Editing a nanobody against a bacterial adenylate/guanylate cyclase domain-containing protein

The target was a bacterial adenylate/guanylate cyclase domain-containing protein: MESRYQLCQRYLSPAVIERLPEDPHELKLGGQRQEITSLFADIRGFGDFSQQHDPETLVEVLNQYLAVGAEAVLAEEGTLDKFMGDAVVAFFNAPLPQADHVLRAVRAALKIREGVALLHERLPPAHRLAYGVGISIGDAVVGNVGTAKQMDYTAIGPSVNLARRLQEAAGPGQILLAQEAYQRVRERVEARPLPPMKVKGFSEPITVYELLGLR

The starting nanobody, numbered sequentially along its chain, was: AVQLQASGGGFVQPGGSLRLSCAASGFTYILLGMGWFRQAPGKEREFVSAIFTILGNTYYADSVKGRFTISRDNSKNTVYLQMNSLRAEDTATYYCAAENKVPNIFGNNYDYWGQGTQVTVSS

Predicted structure:
């Protein structure tokens, strides 16, 4: 009983944990192909920032930005896959199904931008950083990876990689949507198309949208 | 060292109300989240409510949703738990907790804990 939720407690909200099946195996823990929405958020310019500040300052500043990312994802009942240094990796529609999983990811990304603005009100200018965010939708294999005692619930697939690539292309404060994600929420968002973008792993430039807000 | 001072507990009849408060001091790093947990005799400590510092989002256990309200006074680093429509099953020691790092923001294993305050609901 305790082990079913120890891996997930810091990556899922209490409300989601309370709705999980009593048997962890009902979470499709052996890996299952399903459609998800993936979100990557990474602090732009953190590398240069880390070279200019002492370790105690880095930890204090980093933790505040990561908390914004985590709070935003969990407020929309998303799943935090992991933190990767200065990046937040998340997905939606697993472990629990969500019909509106693209819209949830969009709202989480907008909450990240709101949270960054709130942080800036309390931080000196030298500590004012911003996230670049990428969002995509597609099939992925979702499940536990690791050993019997140390399992990570994660997602693997081309759409997960696309979200990462979009995040890498996003400037400070910019939120980029893959075309397929935009199409799912086009009546709910304000967004603009960008010039076709070359993305590693794609032979042709792809259509990407910049998210501006909700309608 | 971070210190959490919880207060406001007491004895109350079913249907009554209490307001708990938790004042935080002694922290070097900003506290990213604060919350309330409770433990009745012979039971495991359970999550009650949490509030996060930056976005200000709040969370509640299903058992208290609609009856309890968490709030924060940012100027005083103090968190409040307004407990309404109290029931006998709310009887417990209530612990304030705080977190200053990300991996444990929403978990029930916070880094800092107060000494607790007793809430007793009985006719």
């Amino acid at each position: 009983m305790e082990s079913r939720y120890q891996l997930c407690q810091r990556y899922l909200s209490p409300a989601v944990i309370e709705r999980l099946p009593e048997d962890p195996h009902e979470l499709k823990l052996g890996g299952q192909r399903q459609e998800i929405t993936s979100l990557f958020a990474d602090i732009r310019g953190f590398g240069d920032f880390s070279q200019q500040h002492d370790p105690e300052t880095l930890v204090e500043v980093l933790n505040q930005y990561l908390a914004v990312g985590a709070e935003a994802v969990l407020a929309e009942e998303g799943t935090l896959d992991k933190f990767m240094g200065d990046a937040v990796v998340a997905f939606f529609n697993a472990p629990l199904p969500q019909a509106d999983h693209v819209l949830r990811a969009v709202r989480a990304a907008l909450k990240i931008r709101e949270g960054v603005a709130l942080l800036h009100e309390r931080l000196p200018p030298a500590h004012r950083l911003a996230y670049g965010v990428g969002i995509s939708i597609g099939d992925a294999v979702v499940g536990n990876v690791g050993t019997a005692k140390q399992m990570d619930y994660t997602a693997i697939g081309p759409s997960v990689n696309l979200a990462r690539r979009l995040q890498e292309a996003a400037g400070p404060g910019q939120i980029l949507l893959a075309q397929e994600a935009y199409q799912r929420v086009r009546e709910r968002v304000e967004a603009r198309p960008l010039p076709p973008m070359k993305v590693k792993g794609f032979s042709e430039p792809i259509t990407v949208y910049e998210l501006l807000g909700l309608r | 060292a971070v210190q959490l001072q919880a207060s406001g507990g007491g004895f109350v009849q079913p249907g009554g109300s209490l307001r708990l408060s938790c004042a935080a001091s002694g922290f070097t790093y900003i506290l990213l989240g604060m919350g309330w947990f409770r433990q009745a005799p012979g039971k495991e400590r359970e999550f009650v409510s949490a509030i996060f510092t930056i976005l200000g989002n709040t969370y509640y256990a299903d058992s208290v949703k609609g009856r309890f309200t968490i709030s924060r006074d940012n100027s005083k680093n103090t968190v409040y738990l307004q407990m309404n429509s109290l029931r006998a099953e709310d009887t417990a020691t209530y612990y304030c907790a705080a977190e200053n790092k990300v991996p444990n923001i929403f978990g029930n294993n916070y880094d800092y804990w107060g000494q607790g305050t007793q809430v007793t609901v009985s006719s």

Every structure and every effect on binding described here came from computation rather than experiment.

The first mutant changed Y to L at position 59 and N to H at position 108. Binder Y59 had hydrogen-bonded to the backbone of target A75, while N108 had no steady partner. This was a poorer predicted binder, so the starting design remained the current lead. The nanobody shifted, H108 met target L74, and L59 only grazed the surface. The lost hydrogen bond may have contributed.

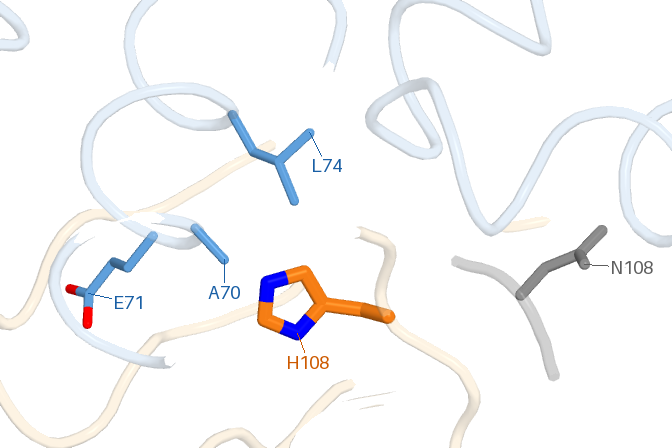
N to H at position 108 near target A70, E71 and L74, with the old binder overlaid on the new pose, the old side chain gray, the new one orange and target residues blue. Throughout, dashed lines are the polar contacts of just the one model drawn; the text goes by what most predictions agree on, which may be fewer bonds.

Next came L to I at position 32 and N to T at position 57. Binder L32 had rested against target N63, Q64 and A67, and N57 had brushed target E71 and A75. Predicted binding was about the same, and neither edit was kept. T57 hydrogen-bonded to target E71 through both backbone and side chain, while I32 lost target N63, so a gain and a loss may have cancelled.

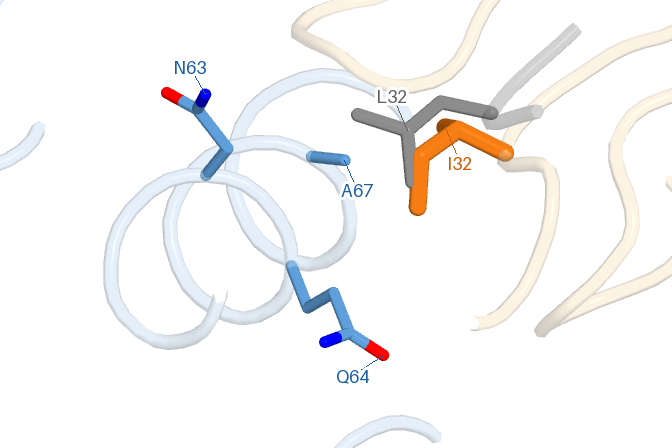
L to I at position 32, with target N63, Q64 and A67.

The third mutant repeated those two edits and added F to W at position 52, where the phenylalanine had touched only target E71. The modelled interface improved, and all three edits entered the current lead. W52 spread across target A67, A70 and E71. Since it alone distinguished this mutant from the previous one, its larger ring probably supplied the gain, covering helix surface left accessible by two small alanines.

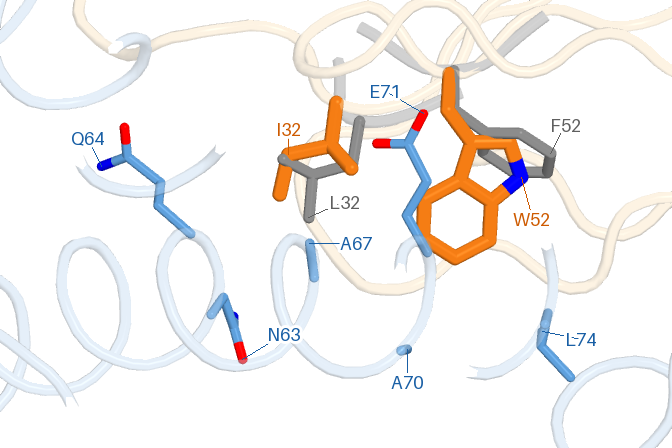
L to I at position 32 and F to W at position 52, with target N63, Q64, A67, A70, E71 and L74.

Then came L to Y at position 55, V to D at position 102 and G to T at position 107. Binder L55 had contacted target E71, A72, K111, E114 and G115, V102 had sat against target L66, A67, A70 and F83, and G107 had skimmed target Q9. The result was a far poorer predicted binder and was discarded. It could not be placed reliably, so there were no new contacts to inspect. A charge on a nonpolar patch or crowding by tyrosine could have been responsible.

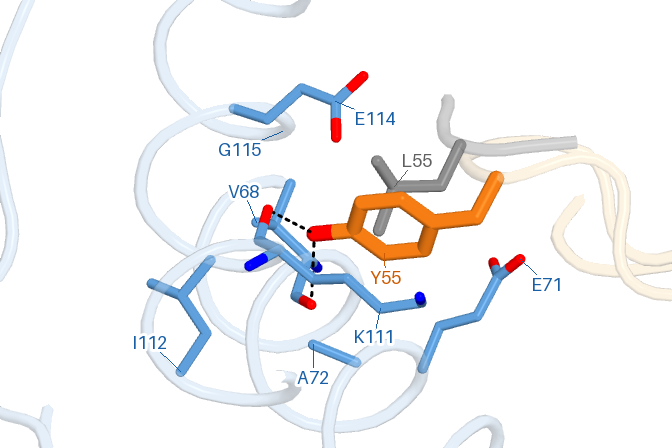
L to Y at position 55, with target V68, E71, A72, K111, I112, E114 and G115.

The fifth mutant combined I to G at position 30, W to F at position 52 and P to G at position 103. Binder I30 had leaned on target Q64 and R122, W52 had covered target A67, A70 and E71, and P103 had grazed target R10. The modelled interface held level, and the current lead stayed. The G30 backbone hydrogen-bonded to target Q64, but F52 lost both alanines, suggesting opposing effects.

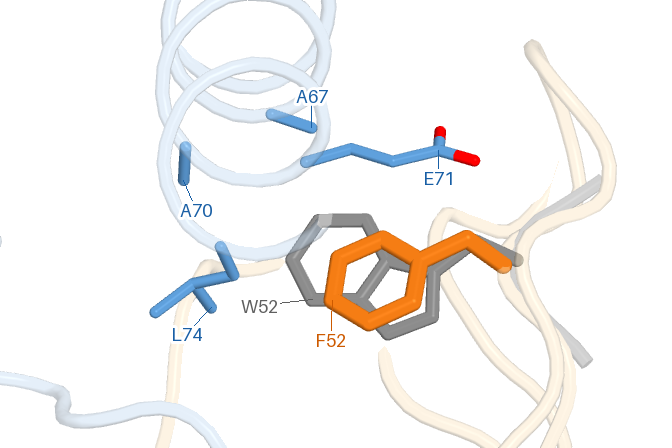
W to F at position 52, with target A67, A70, E71 and L74.

I to G at position 30 was then tried alone, removing the side chain that met target Q64 and R122. It was predicted to stabilize the complex and was carried forward. The backbone bond to target Q64 appeared again, and neighboring binder Y29 gained target V61, Q64 and L123. Glycine probably let the loop settle closer, showing how removing a side chain can help its neighbor.

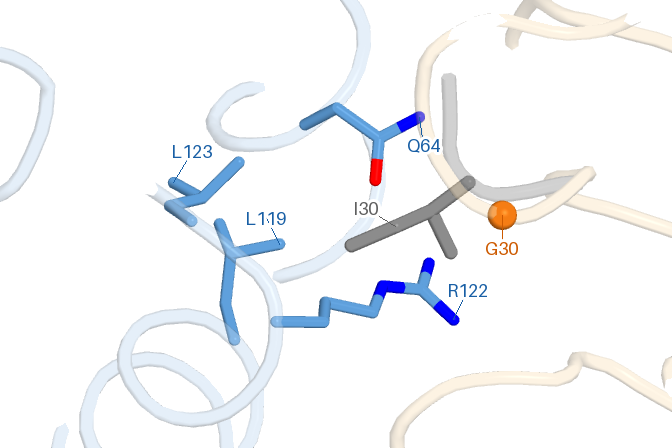
I to G at position 30, with target Q64, L119, R122 and L123.

The seventh mutant changed L to P at position 31 and T to A at position 58. Binder L31 had scarcely reached target R122, and T58 had made no lasting contact. This better predicted binder became the current lead. Neither new residue touched the target steadily, so contacts did not explain the gain. Proline may have stiffened the loop, but the edits were never separated.

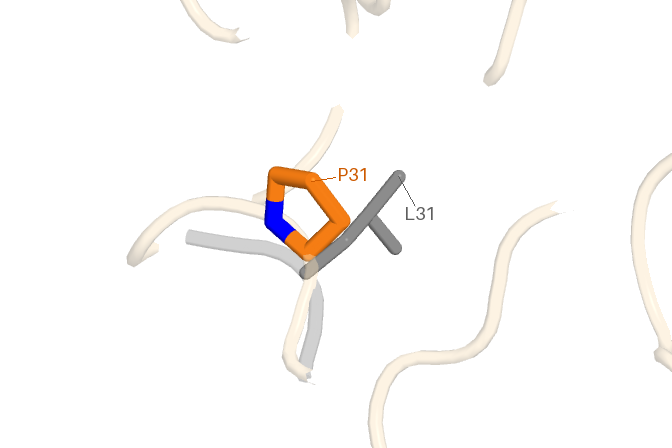
L to P at position 31, with no target residue close enough to draw.

I to H at position 32 was paired next with K to D at position 101. In the current lead, I32 lay against target N63, Q64 and A67, and K101 also met target N63. The modelled interface deteriorated sharply, and both edits were dropped. H32 kept those partners and even hydrogen-bonded to target Q64, whereas D101 lost target N63 and binder Y29 lost target V61. Burying a polar ring or reversing the charge may have cost more than the new bond repaid.

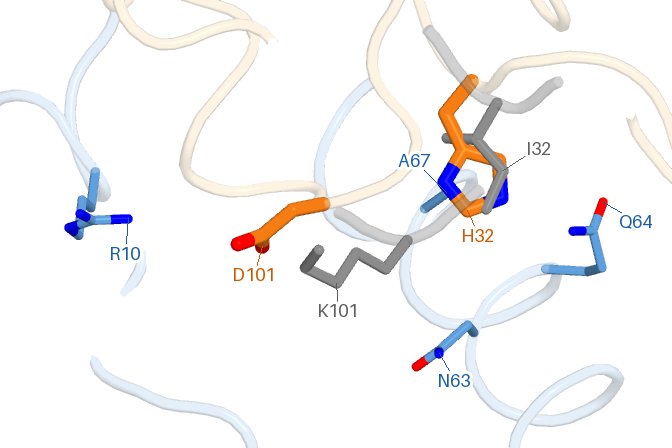
I to H at position 32 and K to D at position 101, with target R10, N63, Q64 and A67.

The ninth mutant carried K to V at position 101 and G to S at position 107. The lysine had touched target N63, while the glycine had no steady partner. The pair was predicted to destabilize the complex and was set aside. V101 hardly reached target N63 and S107 gained nothing, so lysine's length may have mattered.

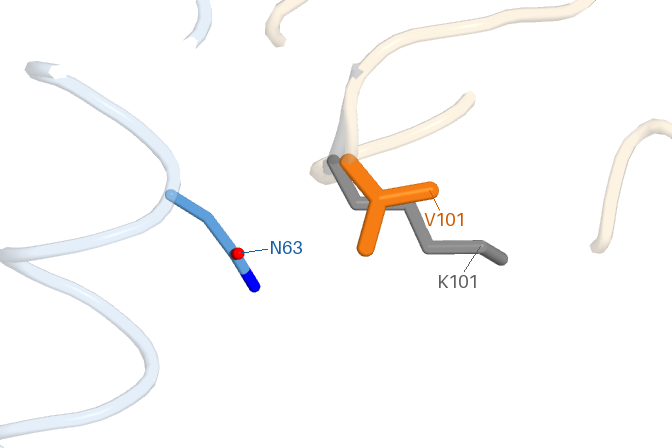
K to V at position 101, with target N63.

A single edit followed, G to A at position 107, a site without regular target contact. Predicted binding was essentially unchanged, and glycine stayed. Alanine found no partner either, suggesting that a methyl group was tolerated but had nothing to offer.

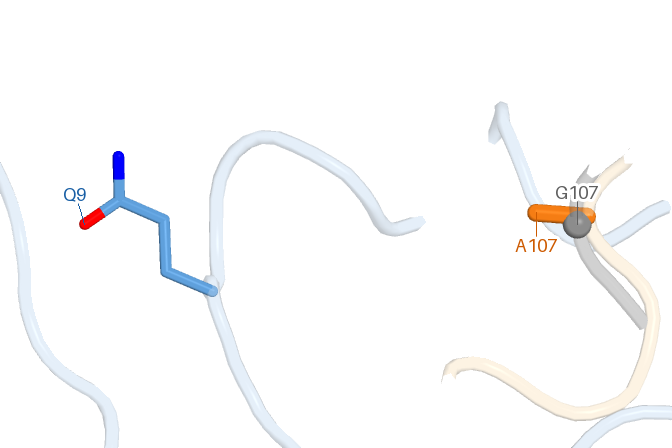
G to A at position 107, with target Q9.

The eleventh mutant changed Y to F at position 29 and N to T at position 100. Binder Y29 had nestled among target E60, V61, Q64, L123, P124 and H127, hydrogen-bonding to the histidine, while N100 had brushed target N63. It was a poorer predicted binder and was not kept. F29 gained a backbone bond to target R122 but lost the P124 contact and the H127 bond, and T100 still only brushed target N63. The missing hydroxyl was a plausible cause, though not an isolated one.

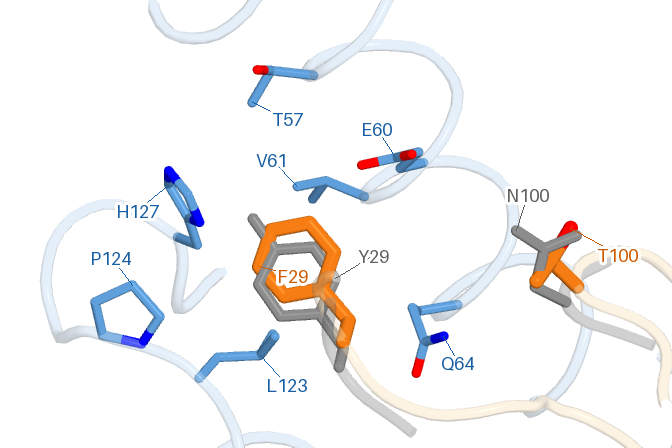
Y to F at position 29 and N to T at position 100, with target T57, E60, V61, Q64, L123, P124 and H127.

Next were L to N at position 55 and G to T at position 107. Binder L55 had bridged two target helices, its backbone bonded to target E71, while G107 had no stable contact. These edits were predicted to destabilize the complex severely and were rejected. The nanobody moved, neither new residue held a contact, and binder G56 lost its backbone bond to target E71. Polar asparagine probably could not replace leucine as an anchor. However, both mutants at position 55 also carried T107, which could have shared the blame.

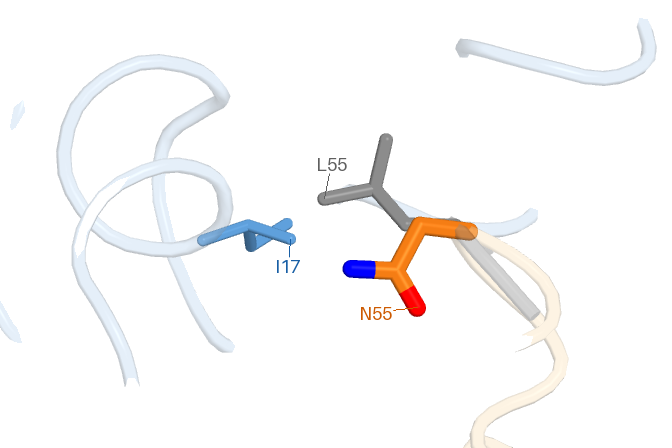
L to N at position 55, with target I17 and the old binder overlaid on the new pose.

The thirteenth mutant combined W to R at position 52 with I to V at position 54. Binder W52 had covered target A67, A70 and E71, and I54 had touched target V68 and G115. The modelled interface deteriorated, leaving the current lead in place. V54 kept its partners and added target L119, but R52 retained only target E71. Like phenylalanine, arginine left the alanines uncovered, which likely contributed.

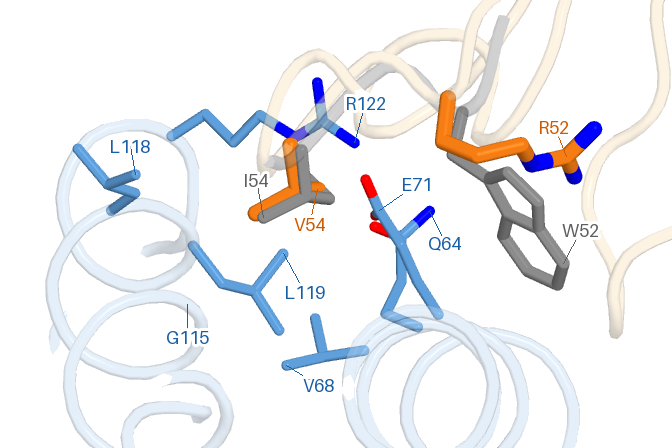
I to V at position 54 and W to R at position 52, with target Q64, V68, E71, G115, L118, L119 and R122.

Another mutant brought Y to R at position 29, F to Y at position 106 and G to S at position 107. Binder Y29 had filled the site between target E60 and H127, F106 had rested on target P14, and G107 had lacked a steady partner. A poorer predicted binder resulted, and no edit was retained. Y106 kept target P14 and S107 stayed unengaged. R29 formed a salt bridge with target E60 but lost V61, P124 and H127, suggesting that charge pairing did not replace the ring's fit.

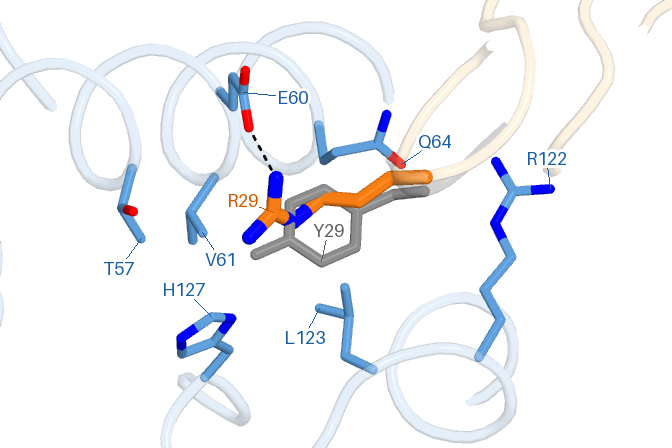
Y to R at position 29, with target T57, E60, V61, Q64, R122, L123 and H127.

The fifteenth mutant changed G to Y at position 56, whose backbone had hydrogen-bonded to target E71. This was predicted to destabilize the complex, so glycine remained. Y56 kept the bond, and contacts did not explain the loss. Perhaps the loop needed a backbone shape that glycine adopts more easily.

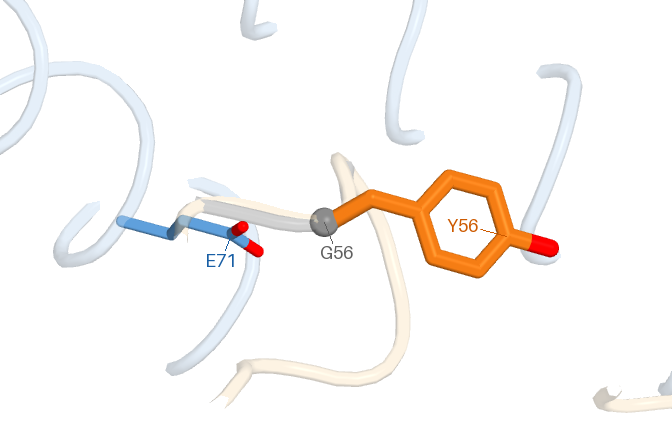
G to Y at position 56, with target E71.

The best design was therefore the seventh mutant, a far better predicted binder than the start. It carried G30, P31, I32, W52, T57 and A58: AVQLQASGGGFVQPGGSLRLSCAASGFTYGPIGMGWFRQAPGKEREFVSAIWTILGTAYYADSVKGRFTISRDNSKNTVYLQMNSLRAEDTATYYCAAENKVPNIFGNNYDYWGQGTQVTVSS

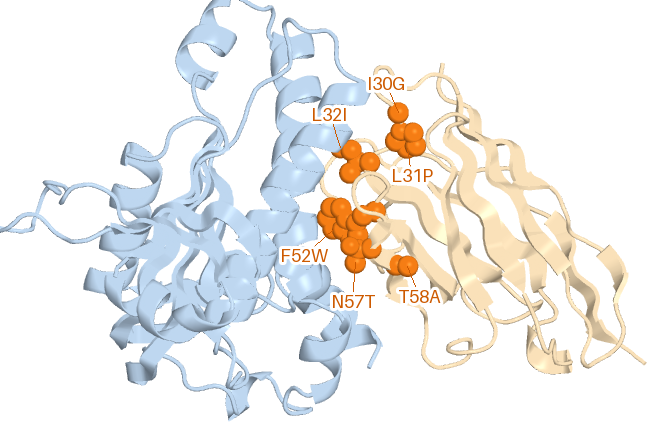
The final complex, with the target pale blue, the binder pale orange and side chains that differ from the start as orange spheres.

Overall, the predictions favored nonpolar cover for the target's helices, supported by hydrogen bonds. On the binder, that meant a broad tryptophan at 52 over target A67 and A70, a tyrosine at 29 reaching target H127, and aliphatic side chains at 32, 54, 55 and 102. They also favored glycine at 30 and 56, backbone bonds from positions 55 to 57 to target E71, and probably a long lysine at 101. They disfavored a bulky ring at 56 and, though only in combined edits, polar or charged replacements at the nonpolar positions and arginine at 29, even when a new hydrogen bond or salt bridge formed.